Scientist: A tyrosine on one strand of the target sits among several hydrophobic side chains of this minibinder. The target is the CRISPR-associated endoribonuclease Cas2 from Gammaproteobacteria.

Target sequence: MRNIWIVCYDISNNKRRYRLDKLLSEYGMRIQFSVYETIVSKDGFNALRNKINSIIDIEEDKVNYYRICRWCQDKVILQGKAKIANNHGFTCIC

Starting binder: GRVRRGWGLKLKNGTVYPLASEDDDDEVVVVVNNEEVTVSVSELKSLDALKDNGVHIFEFEVVD

Here is the predicted structure of the unmutated complex.
Amino acid sequence: MRNIWIVCYDISNNKRRYRLDKLLSEYGMRIQFSVYETIVSKDGFNALRNKINSIIDIEEDKVNYYRICRWCQDKVILQGKAKIANNHGFTCIC
Amino acid sequence: GRVRRGWGLKLKNGTVYPLASEDDDDEVVVVVNNEEVTVSVSELKSLDALKDNGVHIFEFEVVD
Repeated sequence: MRNIWIVCYDISNNKRRYRLDKLLSEYGMRIQFSVYETIVSKDGFNALRNKINSIIDIEEDKVNYYRICRWCQDKVILQGKAKIANNHGFTCIC
Repeated sequence: GRVRRGWGLKLKNGTVYPLASEDDDDEVVVVVNNEEVTVSVSELKSLDALKDNGVHIFEFEVVD
């Protein structure tokens, strides 16, 4: 079974950042500066993390991984038909 | 009620990727110290060190 993982990063070195961007593009799509959407199995995610750990400097760089809620995916589709701010069936609380 | 709370990542363009809902007992799976862990929403907010990059934890309501 594959899950969607959002990978967010802050890499302080340009060379490491380029290497990370190249790697992540093999597993998914850049959806924003320093943010990727990846779709991987459990074993694929473990392999991805190991490769990322070999690129980053754990003392200077930050990488966060967020697993997308499977239960929420159908709910997000319903929300996607409503505008976020001032939407008619969805309220954002900031 | 059919209104429930959810928590997700909000991008600069306003898109929200859902991470958890009330039905999941406000828990999210993240990677900490190279291990998958389940954390509460409050712990997740303290881990949101990347909001300067335009990504932050965002609370929303869901209508069924």

How are the binder's mutations judged?

Colleague: Structures and binding changes alike come from computer prediction, not laboratory measurement. Each variant is compared with the parent sequence, the best design up to that point.

Scientist: What does leucine 44 to phenylalanine do in the binder's first helix?

Colleague: It is predicted to be neutral, so leucine stays. Either side chain rests against that tyrosine, the target's Tyr66, and the ring adds no evident benefit.

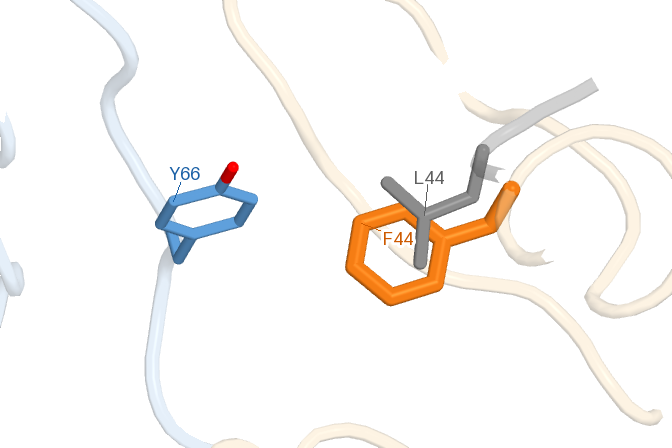
Leucine 44 to phenylalanine beside Tyr66, with the old side chain gray, the new one orange and target residues blue. Here and below, any dashes link polar atoms that lie close in one sampled model; the text goes by what most predictions agree on, which may be fewer bonds.

Scientist: And valine 30 to alanine, in the third strand?

Colleague: This scores above the parent sequence and is kept. Both residues contact the target's Tyr66, so perhaps the smaller one lets the strand settle more comfortably.

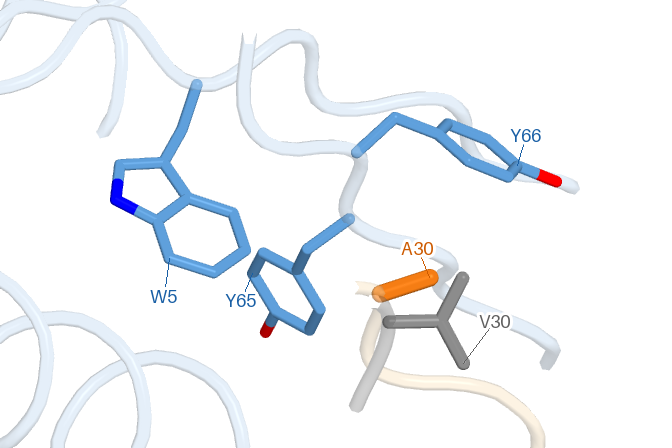
Valine 30 to alanine, with target Trp5, Tyr65 and Tyr66.

Scientist: What about leucine 19 to arginine, in a loop?

Colleague: It is predicted to be severely damaging. Leucine lies against the target's Tyr66, whereas the variant cannot be placed reliably. A long, charged side chain probably suits this hydrophobic contact poorly.

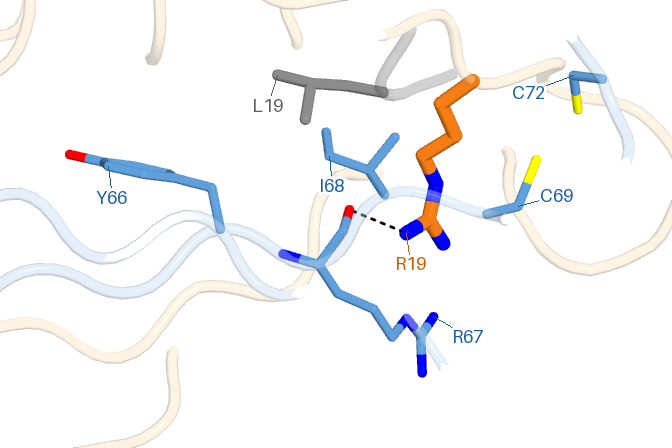
Leucine 19 to arginine, with target Tyr66, Arg67 and Ile68.

Scientist: Suppose we combine glycine 6 to methionine, lysine 45 to glutamine and glutamate 61 to threonine?

Colleague: That scores below the parent sequence. Methionine reaches the target's Cys69 and Cys72, but position 61 loses its backbone hydrogen bond to target Ile77. Position 45 makes no lasting contact either way, and no single mutation can be blamed.

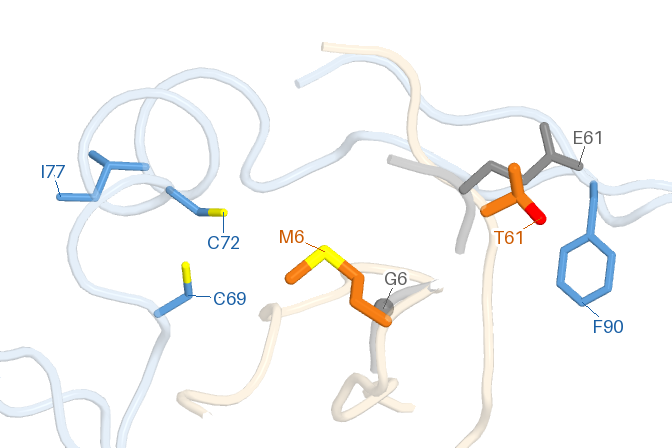
Glutamate 61 to threonine and glycine 6 to methionine, with target Cys69, Cys72 and Ile77.

Scientist: How about leucine 50 to proline, glycine 54 to valine and glutamate 61 to lysine?

Colleague: Together they are predicted to be deleterious. Position 50 trades the target's Tyr66 for contacts including Lys62 and Asn64, while positions 54 and 61 keep their backbone bonds. Proline may strain the second helix, where binder Asn53 loses its bond to target Gln32.

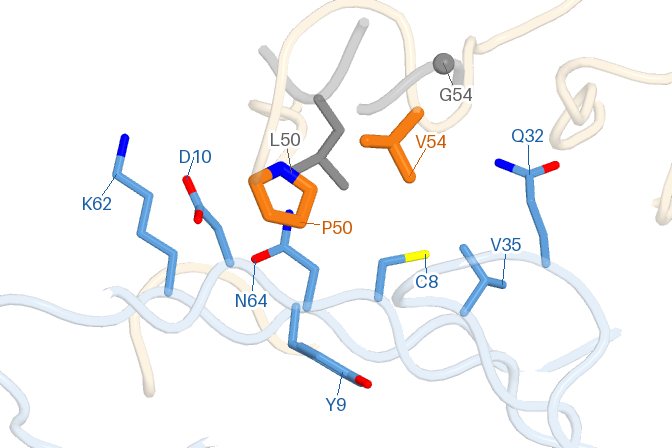
Leucine 50 to proline and glycine 54 to valine near target Cys8, Gln32 and Asn64, with the old binder overlaid on the new pose.

Scientist: What of tyrosine 17 to leucine, valine 29 to proline, leucine 47 to aspartate and valine 55 to isoleucine?

Colleague: The set is predicted to be beneficial, and all four carry forward. Leucine gives up a hydrogen bond to target Glu37 but still covers Ile6 and Ile68. Proline adds packing against target Arg67, aspartate hydrogen-bonds to Tyr66, and isoleucine sits more fully on Val35. Their contributions cannot be separated.

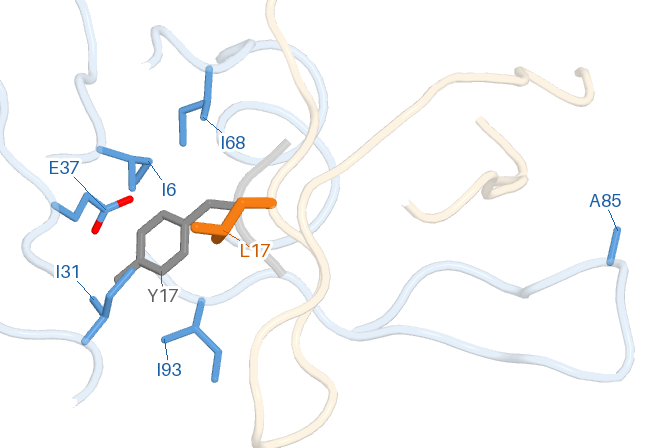
Tyrosine 17 to leucine, with target Ile6, Ile31, Glu37 and Ile68.

Scientist: Does valine 31 to isoleucine matter, in the third strand?

Colleague: It scores far below the parent sequence. Isoleucine keeps the target's Phe45, Arg49 and Tyr65 and adds Trp5, but the binder shifts and its Pro29 loses the backbone bond and packing with target Arg67. The extra bulk may pry the strand away.

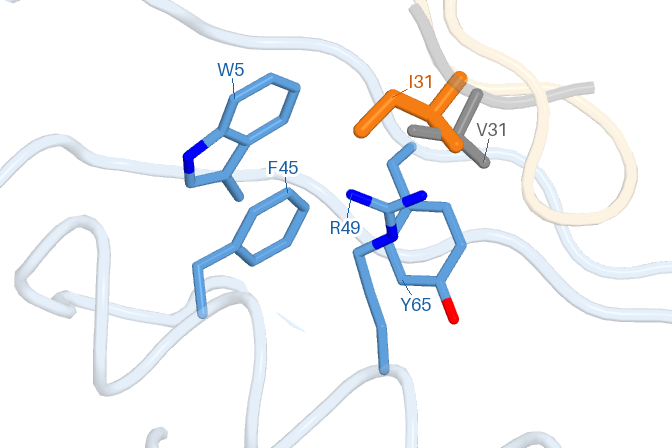
Valine 31 to isoleucine, with target Trp5, Phe45, Arg49 and Tyr65.

Scientist: And proline 29 to valine, alanine 30 to valine, valine 32 to aspartate and aspartate 47 to leucine?

Colleague: These are predicted to be strongly deleterious, leaving no dependable binding arrangement. Three restore starting residues near the target's Tyr66 and Arg67. The new aspartate replaces a valine lying against target Asn64, and its charge and low strand propensity make it a suspect, though an unproven one.

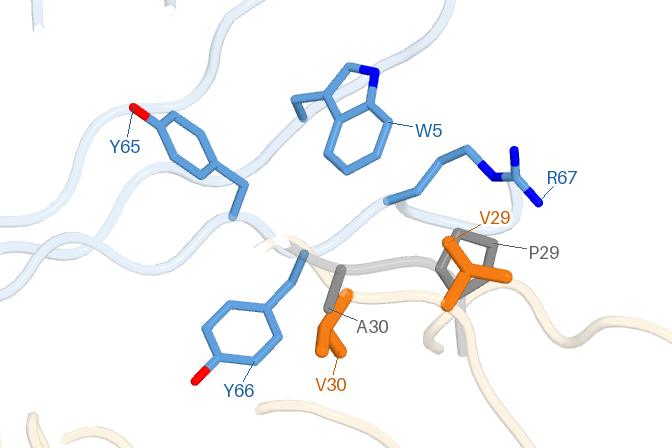
Proline 29 to valine and alanine 30 to valine, with target Tyr65, Tyr66 and Arg67.

Scientist: What happens with asparagine 53 to threonine, in the second helix?

Colleague: It is predicted to be very damaging. Both residues bond through their backbone to target Gln32 and touch Val35, so the contacts don't explain it. Threonine's branching near the backbone may disfavor the helix.

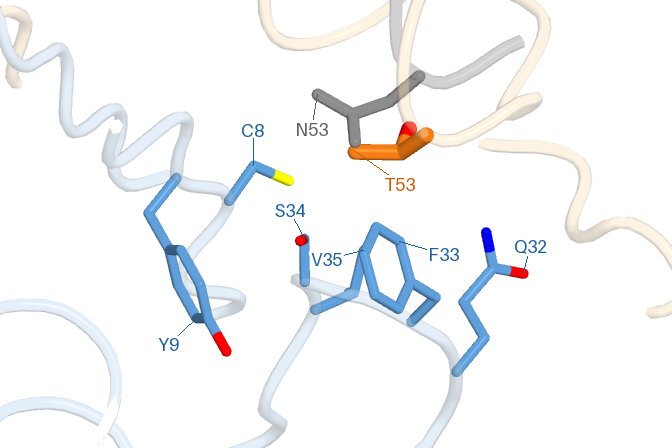
Asparagine 53 to threonine, with target Tyr9, Gln32 and Val35.

Scientist: Take leucine 11 to tryptophan, valine 16 to glutamine, asparagine 53 to leucine and phenylalanine 60 to tyrosine.

Colleague: That variant scores far below the parent sequence. Tryptophan spreads from target Ile31 onto Ile6, Gln32 and Val35, leucine adds Cys8, tyrosine moves from Phe90 to Cys92, and glutamine stays peripheral. The binder shifts, and its Pro18 loses a backbone bond to target Cys69, possibly through crowding.

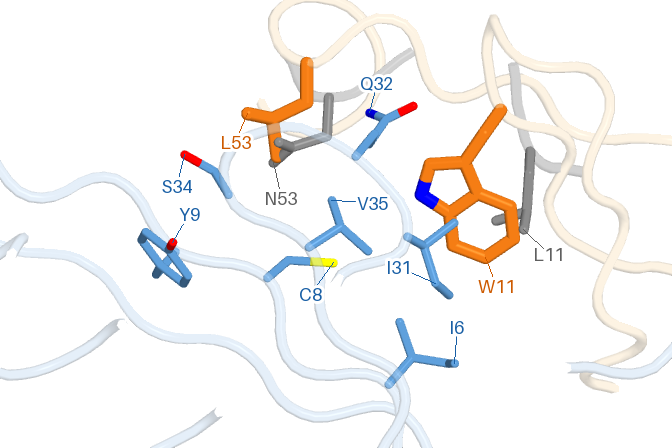
Asparagine 53 to leucine and leucine 11 to tryptophan, with target Cys8, Ile31 and Gln32.

Scientist: And asparagine 13 to aspartate?

Colleague: It is predicted to be tolerated, but isn't kept. Although the binder shifts, neither residue in this loop holds a lasting contact with the target.

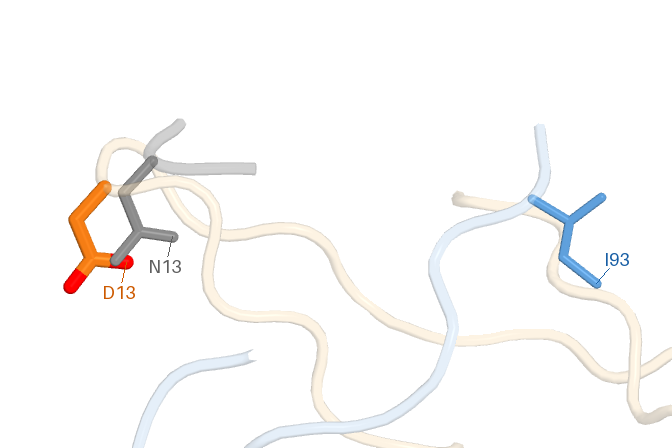
Asparagine 13 to aspartate, with target Ile93.

Scientist: How does glutamate 61 to phenylalanine fare, in the fifth strand?

Colleague: It scores below the parent sequence. Glutamate only grazes the target's Phe90, while phenylalanine gains a backbone bond to Ile77 and leans on Gln79. Those added contacts leave the decline unexplained.

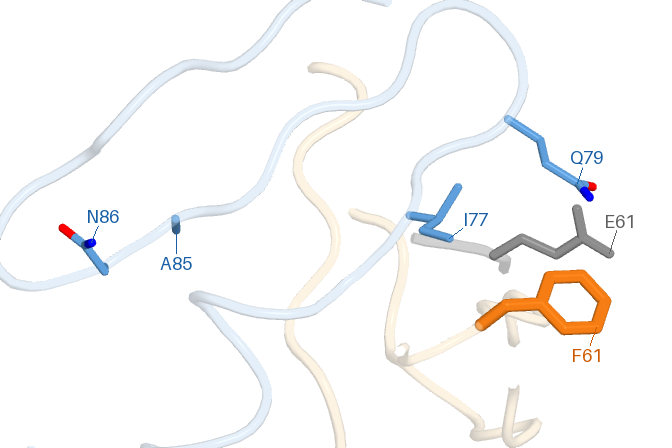
Glutamate 61 to phenylalanine, with target Ile77 and Gln79.

Scientist: What about alanine 49 to valine, in the second helix?

Colleague: This mutation is predicted to be advantageous and joins the parent sequence. Alanine skims the target's Asn64 and Tyr66, whereas valine nestles against Cys8, Tyr9, Lys62 and Asn64, apparently filling a hollow. Binder Asn53 also gains a hydrogen bond to the backbone of target Tyr9, although binder Asp52 comes near the similarly charged target Asp10.

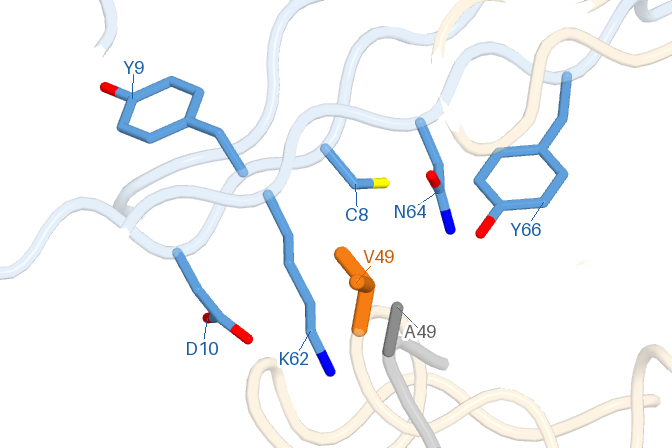
Alanine 49 to valine, with target Cys8, Tyr9, Lys62 and Asn64.

Scientist: And leucine 11 to valine, in the first strand?

Colleague: It is predicted to be neutral, and leucine remains. The shorter side chain still reaches the target's Ile31, which seems sufficient.

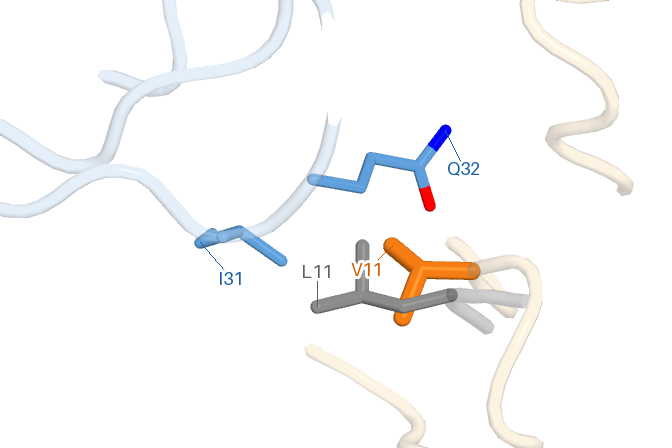
Leucine 11 to valine, with target Ile31 and Gln32.

Scientist: What comes of glycine 1 to serine, glutamate 35 to arginine and glutamate 61 to threonine?

Colleague: The variant scores above the parent sequence and replaces it. Position 1 has no stable contact, position 35 loses a faint one with target Arg49, and position 61 brushes target Phe90 instead of Lys75 and Ile77. Such marginal contacts don't account for the gain.

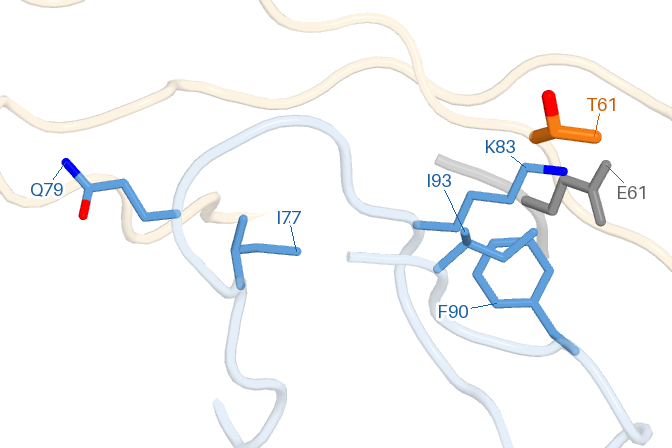
Glutamate 61 to threonine, with target Ile77 and Phe90.

Scientist: Consider leucine 17 to tyrosine, aspartate 47 to leucine, valine 49 to leucine and phenylalanine 58 to isoleucine.

Colleague: The combination is predicted to be deleterious. Tyrosine regains target Glu37 and binder Leu49 extends to target Asp10 and Val63, while position 58 stays off the interface. However, the binder loses position 47's hydrogen bond to Tyr66, Pro29's backbone bond to Arg67 and Glu36's salt bridge to Lys42, which may outweigh those gains.

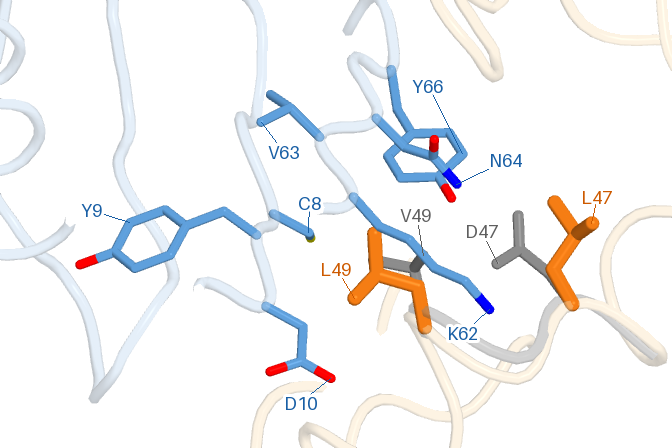
Valine 49 to leucine and aspartate 47 to leucine, with target Asp10, Val63 and Tyr66.

Scientist: And leucine 17 to tyrosine, aspartate 47 to leucine and valine 49 to leucine with alanine 30 to valine?

Colleague: This also scores below the parent sequence. The shared mutations make much the same contacts, and binder Val30 presses on target Tyr66. The binder shifts, again losing hydrogen bonds to Tyr66 and Arg67. That casts suspicion on the shared trio without singling one out.

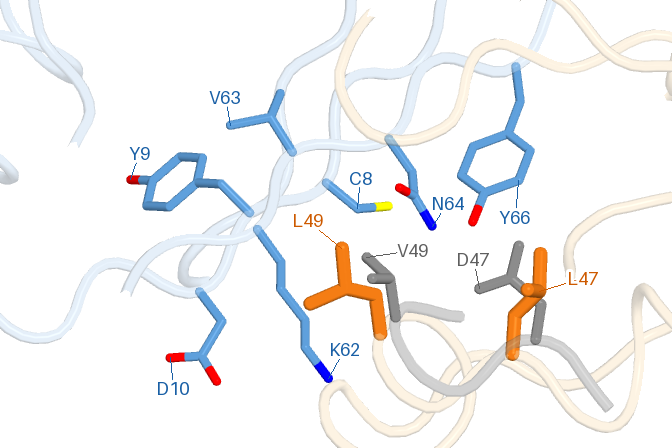
Valine 49 to leucine and aspartate 47 to leucine, with target Cys8, Asn64 and Tyr66.

Scientist: Which design comes out best overall?

Colleague: The one carrying Ser1, Leu17, Pro29, Ala30, Arg35, Asp47, Val49, Ile55 and Thr61. It scores far above the start, with a confidently predicted interface.

Final binder: SRVRRGWGLKLKNGTVLPLASEDDDDEVPAVVNNREVTVSVSELKSDDVLKDNGIHIFEFTVVD

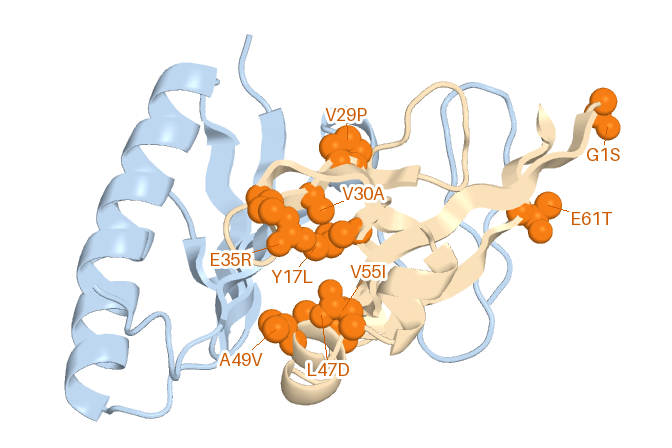
The final complex, with the target pale blue, the binder pale orange and side chains that differ from the start as orange spheres.

Scientist: So what does this target want from a binder?

Colleague: The predictions favor backbone pairing, with binder Val31 bonded to target Tyr65, Ala20 and Pro29 to Arg67, and Pro18 to Cys69. Around it they favor modest hydrophobic side chains on the binder: alanine at 30, valine at 31 against target Phe45, valine at 49 against Cys8 and Tyr9, and leucine at 17 over Ile6 and Ile68. The favored polar contacts join binder Asp47 to target Tyr66, Asn53 to Tyr9 and Gln32, and Glu36 to Lys42 and Arg49. Support for the choices at 17, 29 and 47 comes only from combined mutations.

The predictions argue against arginine at binder position 19, extra bulk at 31, threonine at 53, phenylalanine at 61 and possibly aspartate at 32. They favor preserving the backbone pairing over collecting more contacts with larger side chains.